Substitutions in a minibinder against a Skermanella PAS domain-containing protein

The starting design was an 80-residue minibinder that sat against a PAS domain-containing protein from Skermanella, mainly through its own third and fourth helices. All structures and outcomes here were computed, so they are plausible predictions that no measurement has verified.

Target sequence: MSVAQSFTADLTKFYSEPGGISPAIISGLGDACSFTFGGFYPGDQRLWSLYEIWLRHQNSSHHAPRWTIDMVPDLAFWLPNMFEVRFTDMGAHFSRFGSGLIRAIGVDMTGRRAASALLGPGSERIDSDCLQVQETGKVIWSDDELRRRGASPVVCERLTLPFSDADGQIDRLVGCIYLQGSGMTPGWLGTVIRFVNIRNTVLD

Starting binder: MSKPLKDFSPETIRKAAEFLAHLDAVKDMSPAEKVAYFRKRGFTKRTYLLIRDYFLDRGNPEGIDNVTYMLFLVPENDDQ

The predicted pose of the binder on its target:
């Protein structure tokens, strides 16, 4: 149902290949969908399972978990659709950018500012959402619509997860995006003429 | 797509082939061990970004996905 199905075929090869990287694969997505009561209806089950992993690393703390590279095997299923954001005096920038996102938009945004129009005009909202997550330490689940020249709108869901440094300050965010509908060729999003945030849900 | 190989340096092409050749050797290593293994062999964040561009151009899913995994392991924001 999502652009990730073609990427999932690639991910299945990636995850099943005996190539020295053995990602954790999340099953039981139905369980993840059944437990949210706070104004949040069943969204993309892959994002829900990712949120559950974040919760496990938070381990009932009131603080964002610390990032360690030992988490990456647990996250391997999502990595193609993930991005990482770091902060400088110039604002948020993408420090890591997943291959599935690259294939979807046709461009590698690694090293670029989050305020740049990642998904077309209006997508600077991603920057303000990142700042909100950094300031509040709370997870945001976003529903967005991308409008494209000469094509039907595409709906996507975006999960933004805070992580803390050793001093308890949020110095890193990890986001993940899945698009409704399929599009697997590079530049599938084409020329996005407008990005419209439909709804943000803060997860407590 | 149909672009000639001249857009990528011979070093990038060699590192891409080298990366694929080492995947079996690292498959059971911890994340930190994988990073160290490739670092000893001259793989930096810049190396990974270059060979990922190459794998994307050639349409090599194994290369793309494994380099993306390594890009989430390396602490390149803290390296010079």
């Amino acid at each position: 149902m999502s652009v990730a199905q073609s990427f999932t075929a690639d991910l299945t090869k990636f995850y099943s290949e005996p190539g020295g990287i053995s990602p954790a694969i999340i099953s039981g997505l139905g369980d993840a969908c059944s437990f949210t009561f706070g104004g949040f209806y069943p969204g993309d089950q892959r994002l829900w399972s990712l949120y559950e992993i974040w919760l496990r690393h938070q381990n009932s703390s009131h603080h964002a978990p610390r990032w360690t590279i030992d988490m990456v095997p647990d996250l391997a299923f999502w990595l193609p659709n993930m991005f990482e954001v770091r902060f400088t005096d110039m604002g948020a920038h993408f420090s890591r950018f997943g291959s599935g996102l690259i294939r979807a938009i046709g461009v590698d945004m690694t090293g670029r500012r989050a305020a740049s129009a990642l998904l077309g005009p209006g997508s600077e909202r991603i920057d303000s959402d990142c700042l909100q997550v950094q300031e509040t330490g709370k997870v945001i689940w976003s529903d967005d619509e991308l409008r494209r020249r000469g094509a039907s709108p595409v709906v996507c869901e975006r999960l933004t997860l805070p992580f803390s440094d050793a001093d308890g300050q949020i110095d890193r965010l990890v986001g993940c995006i899945y698009l409704q509908g399929s599009g697997m060729t590079p530049g599938w999003l084409g020329t996005v003429i407008r990005f419209v945030n439909i709804r943000n849900t803060v997860l407590d | 797509m149909s672009k000639p190989l001249k857009d990528f340096s011979p070093e990038t092409i060699r590192k891409a082939a080298e990366f694929l050749a080492h995947l079996d050797a690292v498959k059971d290593m911890s994340p930190a061990e994988k990073v160290a293994y490739f670092r000893k062999r001259g793989f930096t964040k810049r190396t990974y970004l270059l060979i990922r561009d190459y794998f994307l151009d050639r349409g090599n899913p194994e290369g793309i996905d494994n380099v993306t995994y390594m890009l989430f392991l390396v602490p390149e924001n803290d390296d010079q």

On binder helix 4, Tyr69, Phe72 and Leu73 covered a hydrophobic patch formed by target Val72, Pro73, Leu79 and Met82. On helix 3, Lys45 and Arg52 hydrogen-bonded to the backbone of a target strand, at Ser95 and Phe97 respectively. Salt bridges joined binder Arg52 to target Asp108, and binder Asp65 to target Arg103.

1. The variant with aspartate in place of Pro61 was predicted to bind better and became the incumbent. The proline, in helix 4, had no steady target contact, whereas aspartate formed a salt bridge with target Arg103. The pose also shifted, bringing binder Glu76 to target Arg86, His93 and Ser95, so removing the rigid proline may have mattered more than adding the charge.

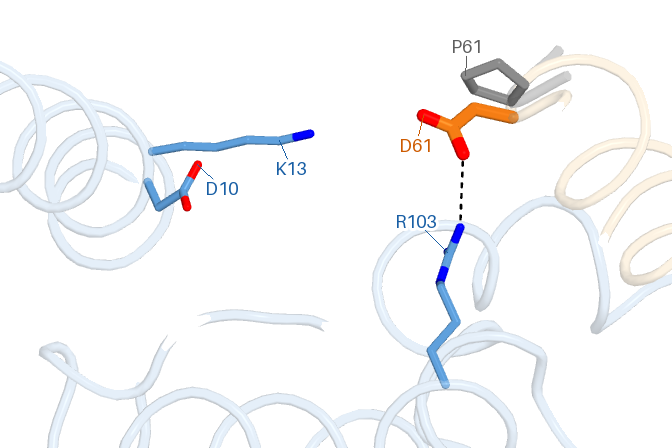
Aspartate (orange) in place of binder Pro61 (gray), with target Asp10, Lys13 and Arg103 (blue). These views use one predicted model apiece and draw its polar contacts as dashes; the text counts only contacts that most of the models share.

2. With tyrosine in place of Leu73, the modelled association deteriorated sharply. This helix 4 leucine had rested on target Val72, and the variant could not be placed reliably. I suspect the site had no room for a larger ring with a polar tip.

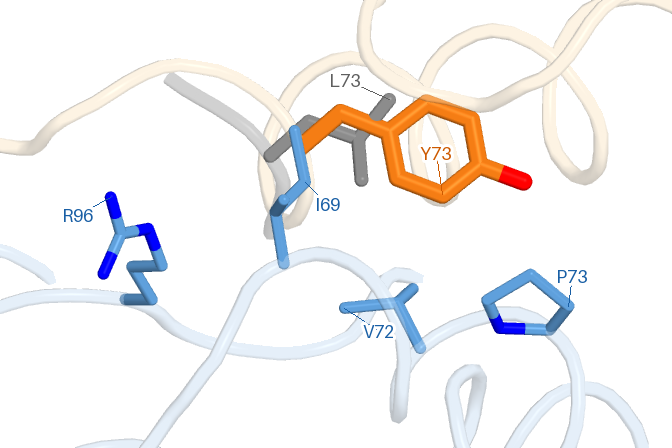
Tyrosine in place of Leu73, with target Ile69, Val72, Pro73 and Arg96.

3. As a result of phenylalanine in place of Lys45, predicted affinity was gained, and the substitution was carried forward. The hydrogen bond to the backbone of target Ser95 gave way to packing against target Arg96, which also acquired a salt bridge with binder Glu76. An aromatic face probably suited that arginine's long, flat-ended side chain.

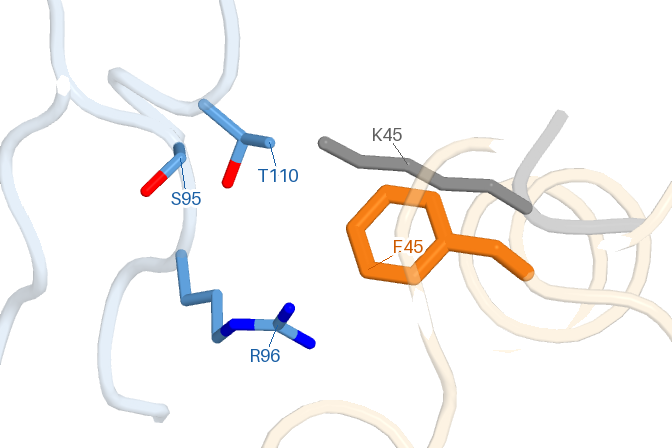
Phenylalanine in place of Lys45, with target Ser95, Arg96 and Thr110.

4. For histidine in place of Arg52, the computed consequence for complex formation was a loss. Histidine lay against target Ser99 without arginine's bonds to target Phe97 and Asp108, and binder Asp65 lost its salt bridge. Those lost bonds need not have been the cause; a polar ring may simply have fitted poorly here.

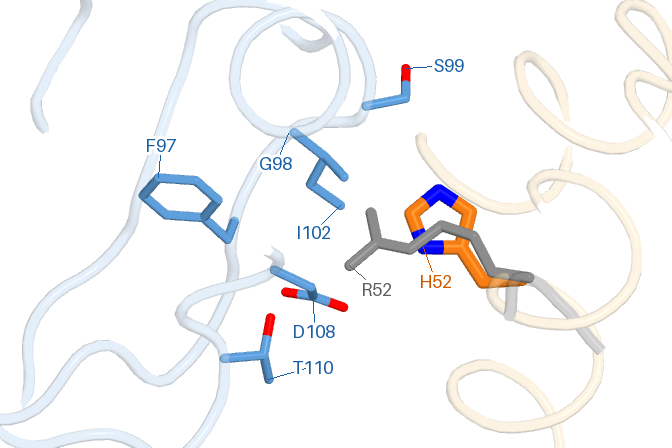
Histidine in place of Arg52, with target Phe97, Ser99, Ile102 and Asp108.

5. Proline in place of Arg52 honestly looked like a large step backward in the prediction. No trustworthy pose emerged, but proline lacks a backbone amide hydrogen and plausibly disrupted helix 3.

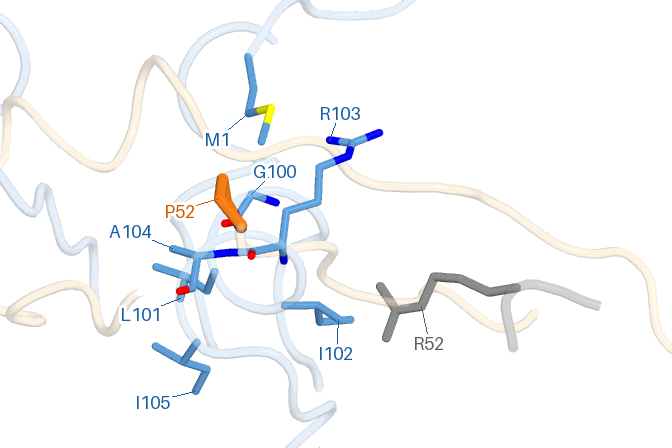
Proline in place of Arg52, laid onto the incumbent's pose, with target Gly100 through Ile105.

6. The variant with glutamate in place of Phe72 was predicted to bind far worse. The ring had nestled among target Val72, Leu79, Met82 and Arg96. Glutamate touched target Trp67, Val72 and Leu79 and came close to target Glu84, so it probably paid for both burying a charge and approaching a like one.

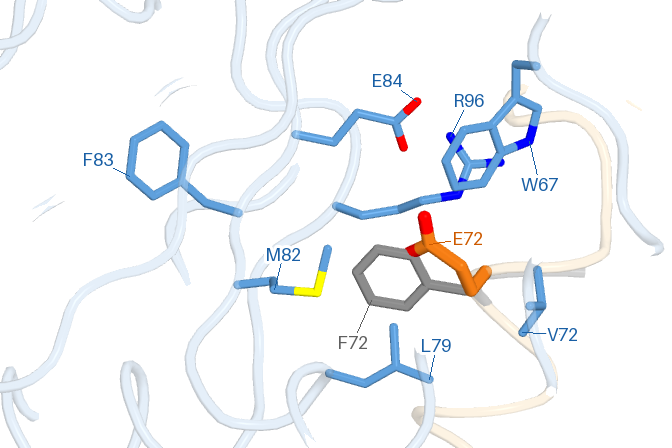
Glutamate in place of Phe72, with target Trp67, Val72, Leu79, Met82 and Glu84.

7. With arginine in place of Phe45, the modelled association deteriorated badly. Like the original lysine, arginine bonded to the backbone of target Ser95 instead of lying against target Arg96, and binder Glu76 lost its bridge to that residue. I inferred that this spot preferred a neutral ring to another positive charge.

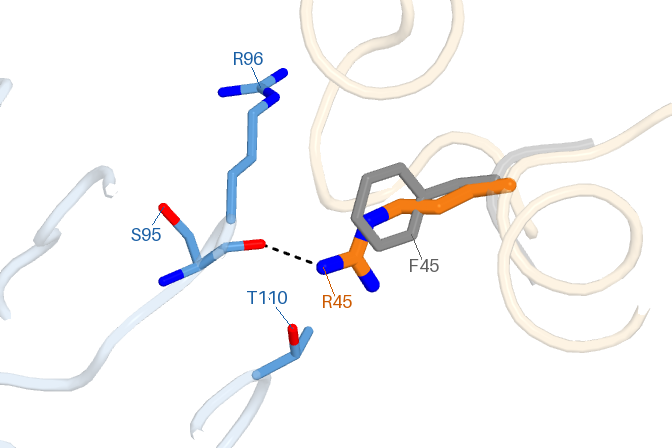
Arginine in place of Phe45, with target Ser95, Arg96 and Thr110.

8. As a result of tyrosine in place of Asn66, predicted affinity was neither gained nor lost. The helix 4 asparagine had only grazed target Ala4, while tyrosine reached target Phe7 and Leu11. The added packing brought no evident benefit, and the incumbent stayed.

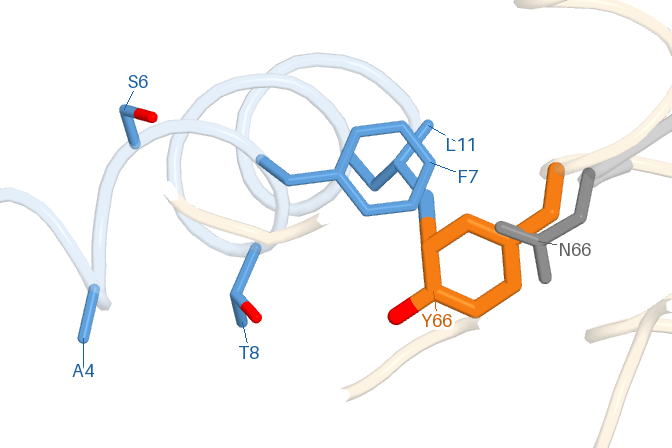
Tyrosine in place of Asn66, with target Ala4, Phe7 and Leu11.

9. Aspartate in place of Asn66 made no real difference to computed complex formation and was not kept. It hydrogen-bonded to target Ser6 and Thr8 and to the backbone of target Phe7 and Thr8. Binder Asp65 meanwhile lost its bridge to target Arg103, possibly offsetting the new bonds.

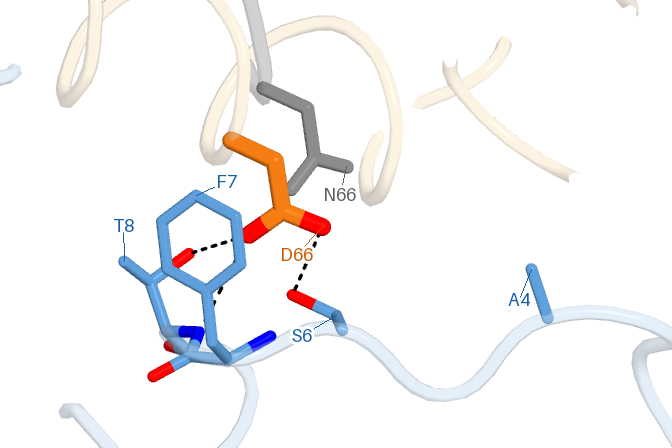
Aspartate in place of Asn66, with target Ser6, Phe7 and Thr8.

10. Aspartate in place of Pro75 looked like a wash in the model, and proline remained. Either residue at this loop position only brushed target Arg96. The bridge from binder Asp65 disappeared again, without apparent cost.

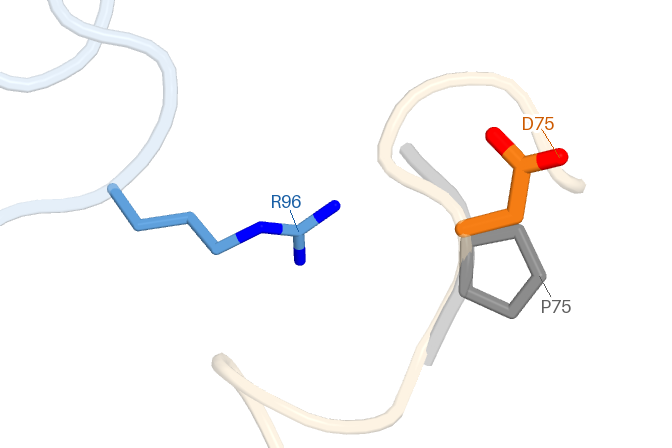
Aspartate in place of Pro75, with target Arg96.

11. The variant with tyrosine in place of Leu23 was predicted to bind about as well as the incumbent, which stood. Neither side chain held a steady target contact from helix 1 in this comparison, which likely explained the indifference.

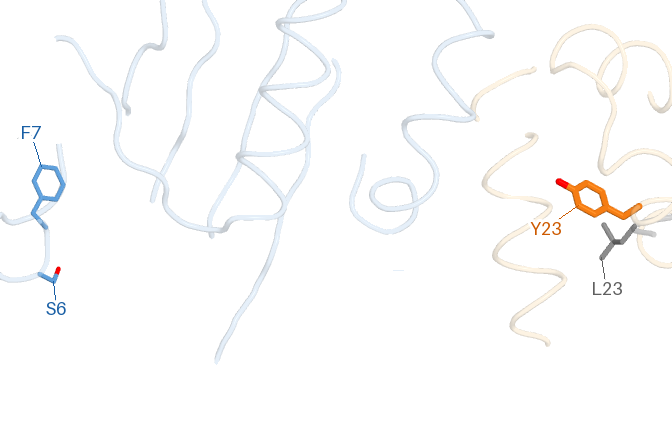
Tyrosine in place of Leu23, with target Ser6 and Phe7.

12. With alanine in place of Ile64, the modelled association improved, giving a new incumbent. Isoleucine had leaned from helix 4 onto target Ser99 and Arg103, whereas alanine's backbone hydrogen-bonded to that serine. Binder Arg52 now packed against the serine too, and binder Leu56 and Asp61 against target Arg103. Trimming the side chain probably let its neighbours settle closer.

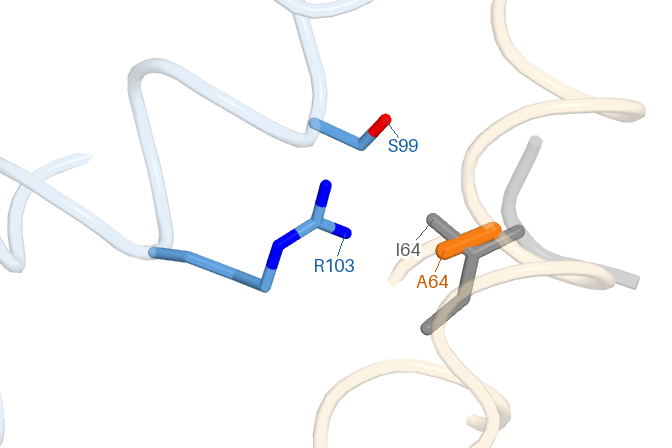
Alanine in place of Ile64, with target Ser99 and Arg103.

13. Threonine in place of Asp61 left predicted affinity about where it was, and aspartate was retained. Threonine gave up the salt bridge and scarcely reached target Arg103, while binder Phe45 picked up target Thr110. This suggested that the earlier gain at position 61 owed more to losing proline than to charge pairing.

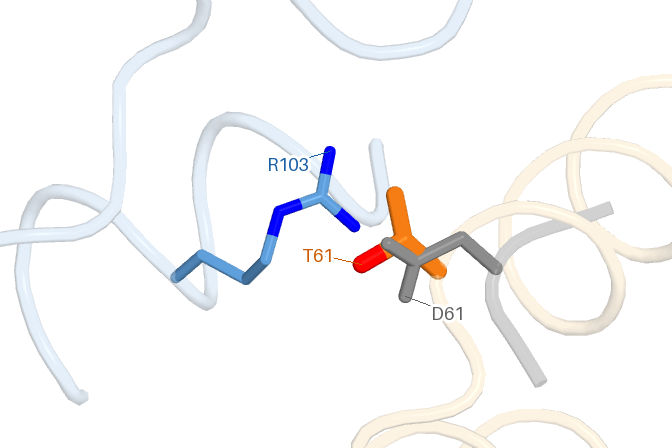
Threonine in place of Asp61, with target Arg103.

14. For valine in place of Ala32, the computed consequence for complex formation was negligible, so alanine stayed. Valine turned a glancing contact between binder helix 2 and target Ile69 into proper packing, perhaps too peripheral to matter.

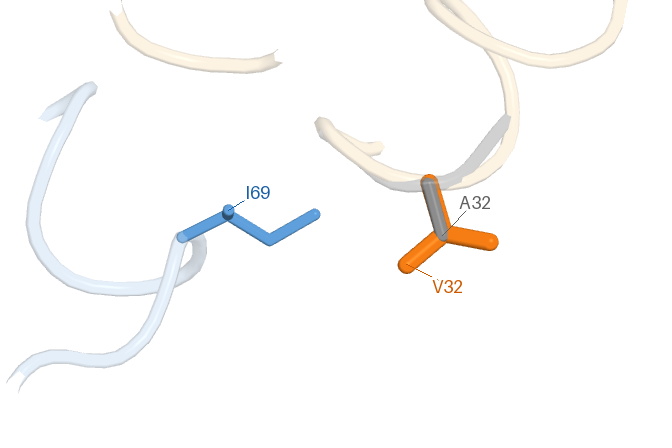
Valine in place of Ala32, with target Ile69.

15. Leucine in place of Arg52 honestly looked like a wash in the prediction, and arginine was kept. Leucine lost the hydrogen bond to target Phe97 and the salt bridge, only skimming target Ser99, Ile102 and Asp108. However, binder Asp53 no longer sat close to target Asp108, and relief of that repulsion may have compensated.

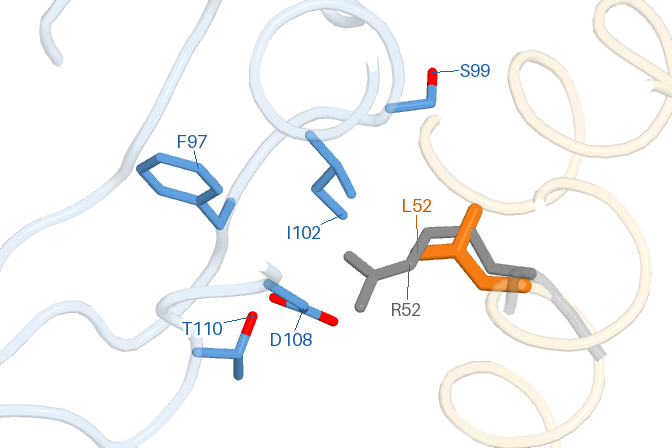
Leucine in place of Arg52, with target Phe97, Ser99, Ile102 and Asp108.

16. The variant with glutamine in place of Phe72 was predicted to bind worse. The pose shifted, and glutamine hydrogen-bonded to target Glu84 but lacked the ring's packing against target Met82, Phe83 and Arg96. The setback was milder than glutamate's, consistent with a hydrophobic pocket that disfavored polarity and negative charge even more.

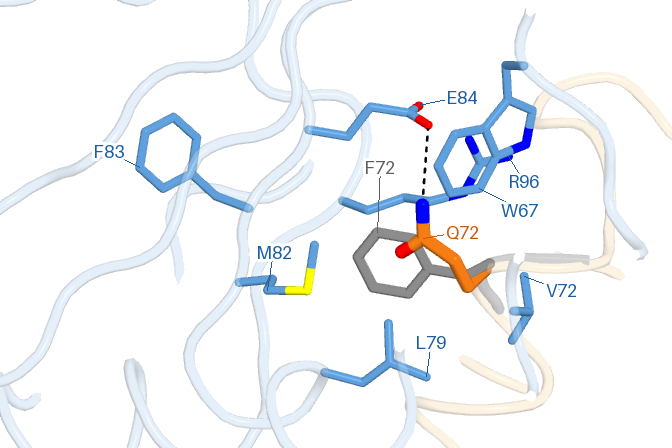
Glutamine in place of Phe72, with target Leu79, Met82, Phe83, Glu84 and Arg96.

17. With histidine in place of Glu76, the modelled association seemed to hold, and the incumbent remained. This loop glutamate had paired with target Arg96 while lying near the like-charged target Glu84. Histidine instead packed against target Ser95 and Arg96 and bonded to the serine's backbone, apparently an even trade.

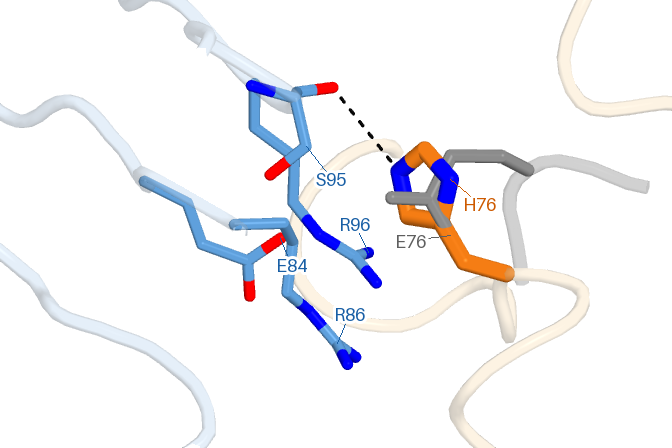
Histidine in place of Glu76, with target Glu84, Ser95 and Arg96.

18. As a result of phenylalanine in place of Tyr69, predicted affinity was neither gained nor lost, and tyrosine stayed. Both rings contacted target Phe7, Val72, Pro73, Ala76 and Leu79, so the hydroxyl appeared dispensable.

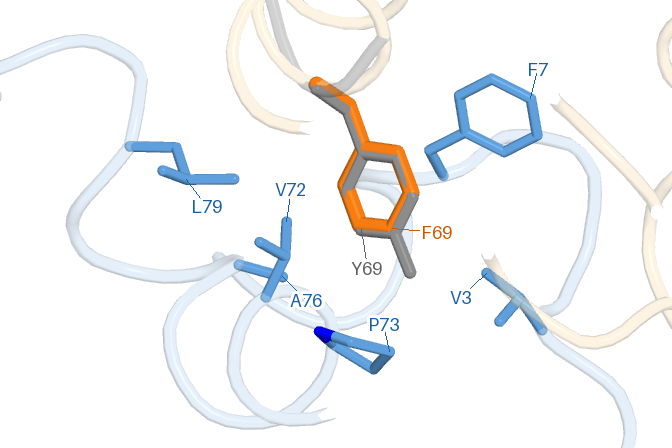
Phenylalanine in place of Tyr69, with target Phe7, Val72, Pro73, Ala76 and Leu79.

The best design overall was variant 12, carrying Phe45, Asp61 and Ala64. It was predicted to bind far better than the starting design, with a confidently modelled interface.

Final binder: MSKPLKDFSPETIRKAAEFLAHLDAVKDMSPAEKVAYFRKRGFTFRTYLLIRDYFLDRGNDEGADNVTYMLFLVPENDDQ

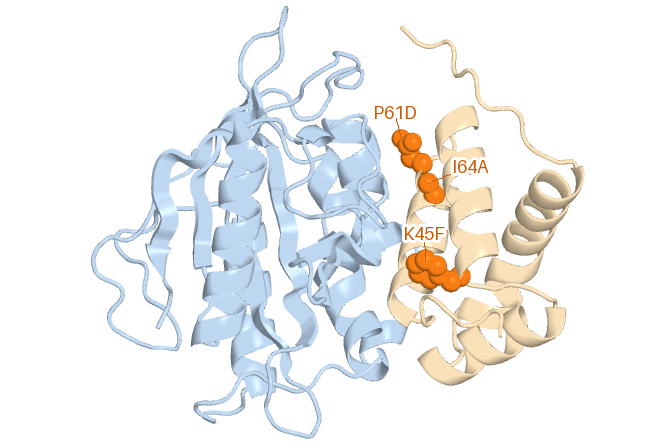
The final complex, with the target pale blue, the binder pale orange, and binder Phe45, Asp61 and Ala64 as orange spheres.

The predictions favored a binder that covered the target's hydrophobic patch from helix 4, with phenylalanine at 72, leucine at 73 and either tyrosine or phenylalanine at 69. They also favored an aromatic ring at binder position 45 against target Arg96, a small residue at 64 beside target Ser99, and aspartate or threonine over proline at 61. Binder position 52 accepted arginine or leucine, and extra contacts from 32 or 66 earned nothing evident. The binder residues to avoid, by these predictions, were polar or acidic ones at 72, tyrosine at 73, a positive charge at 45, and histidine or especially proline at 52.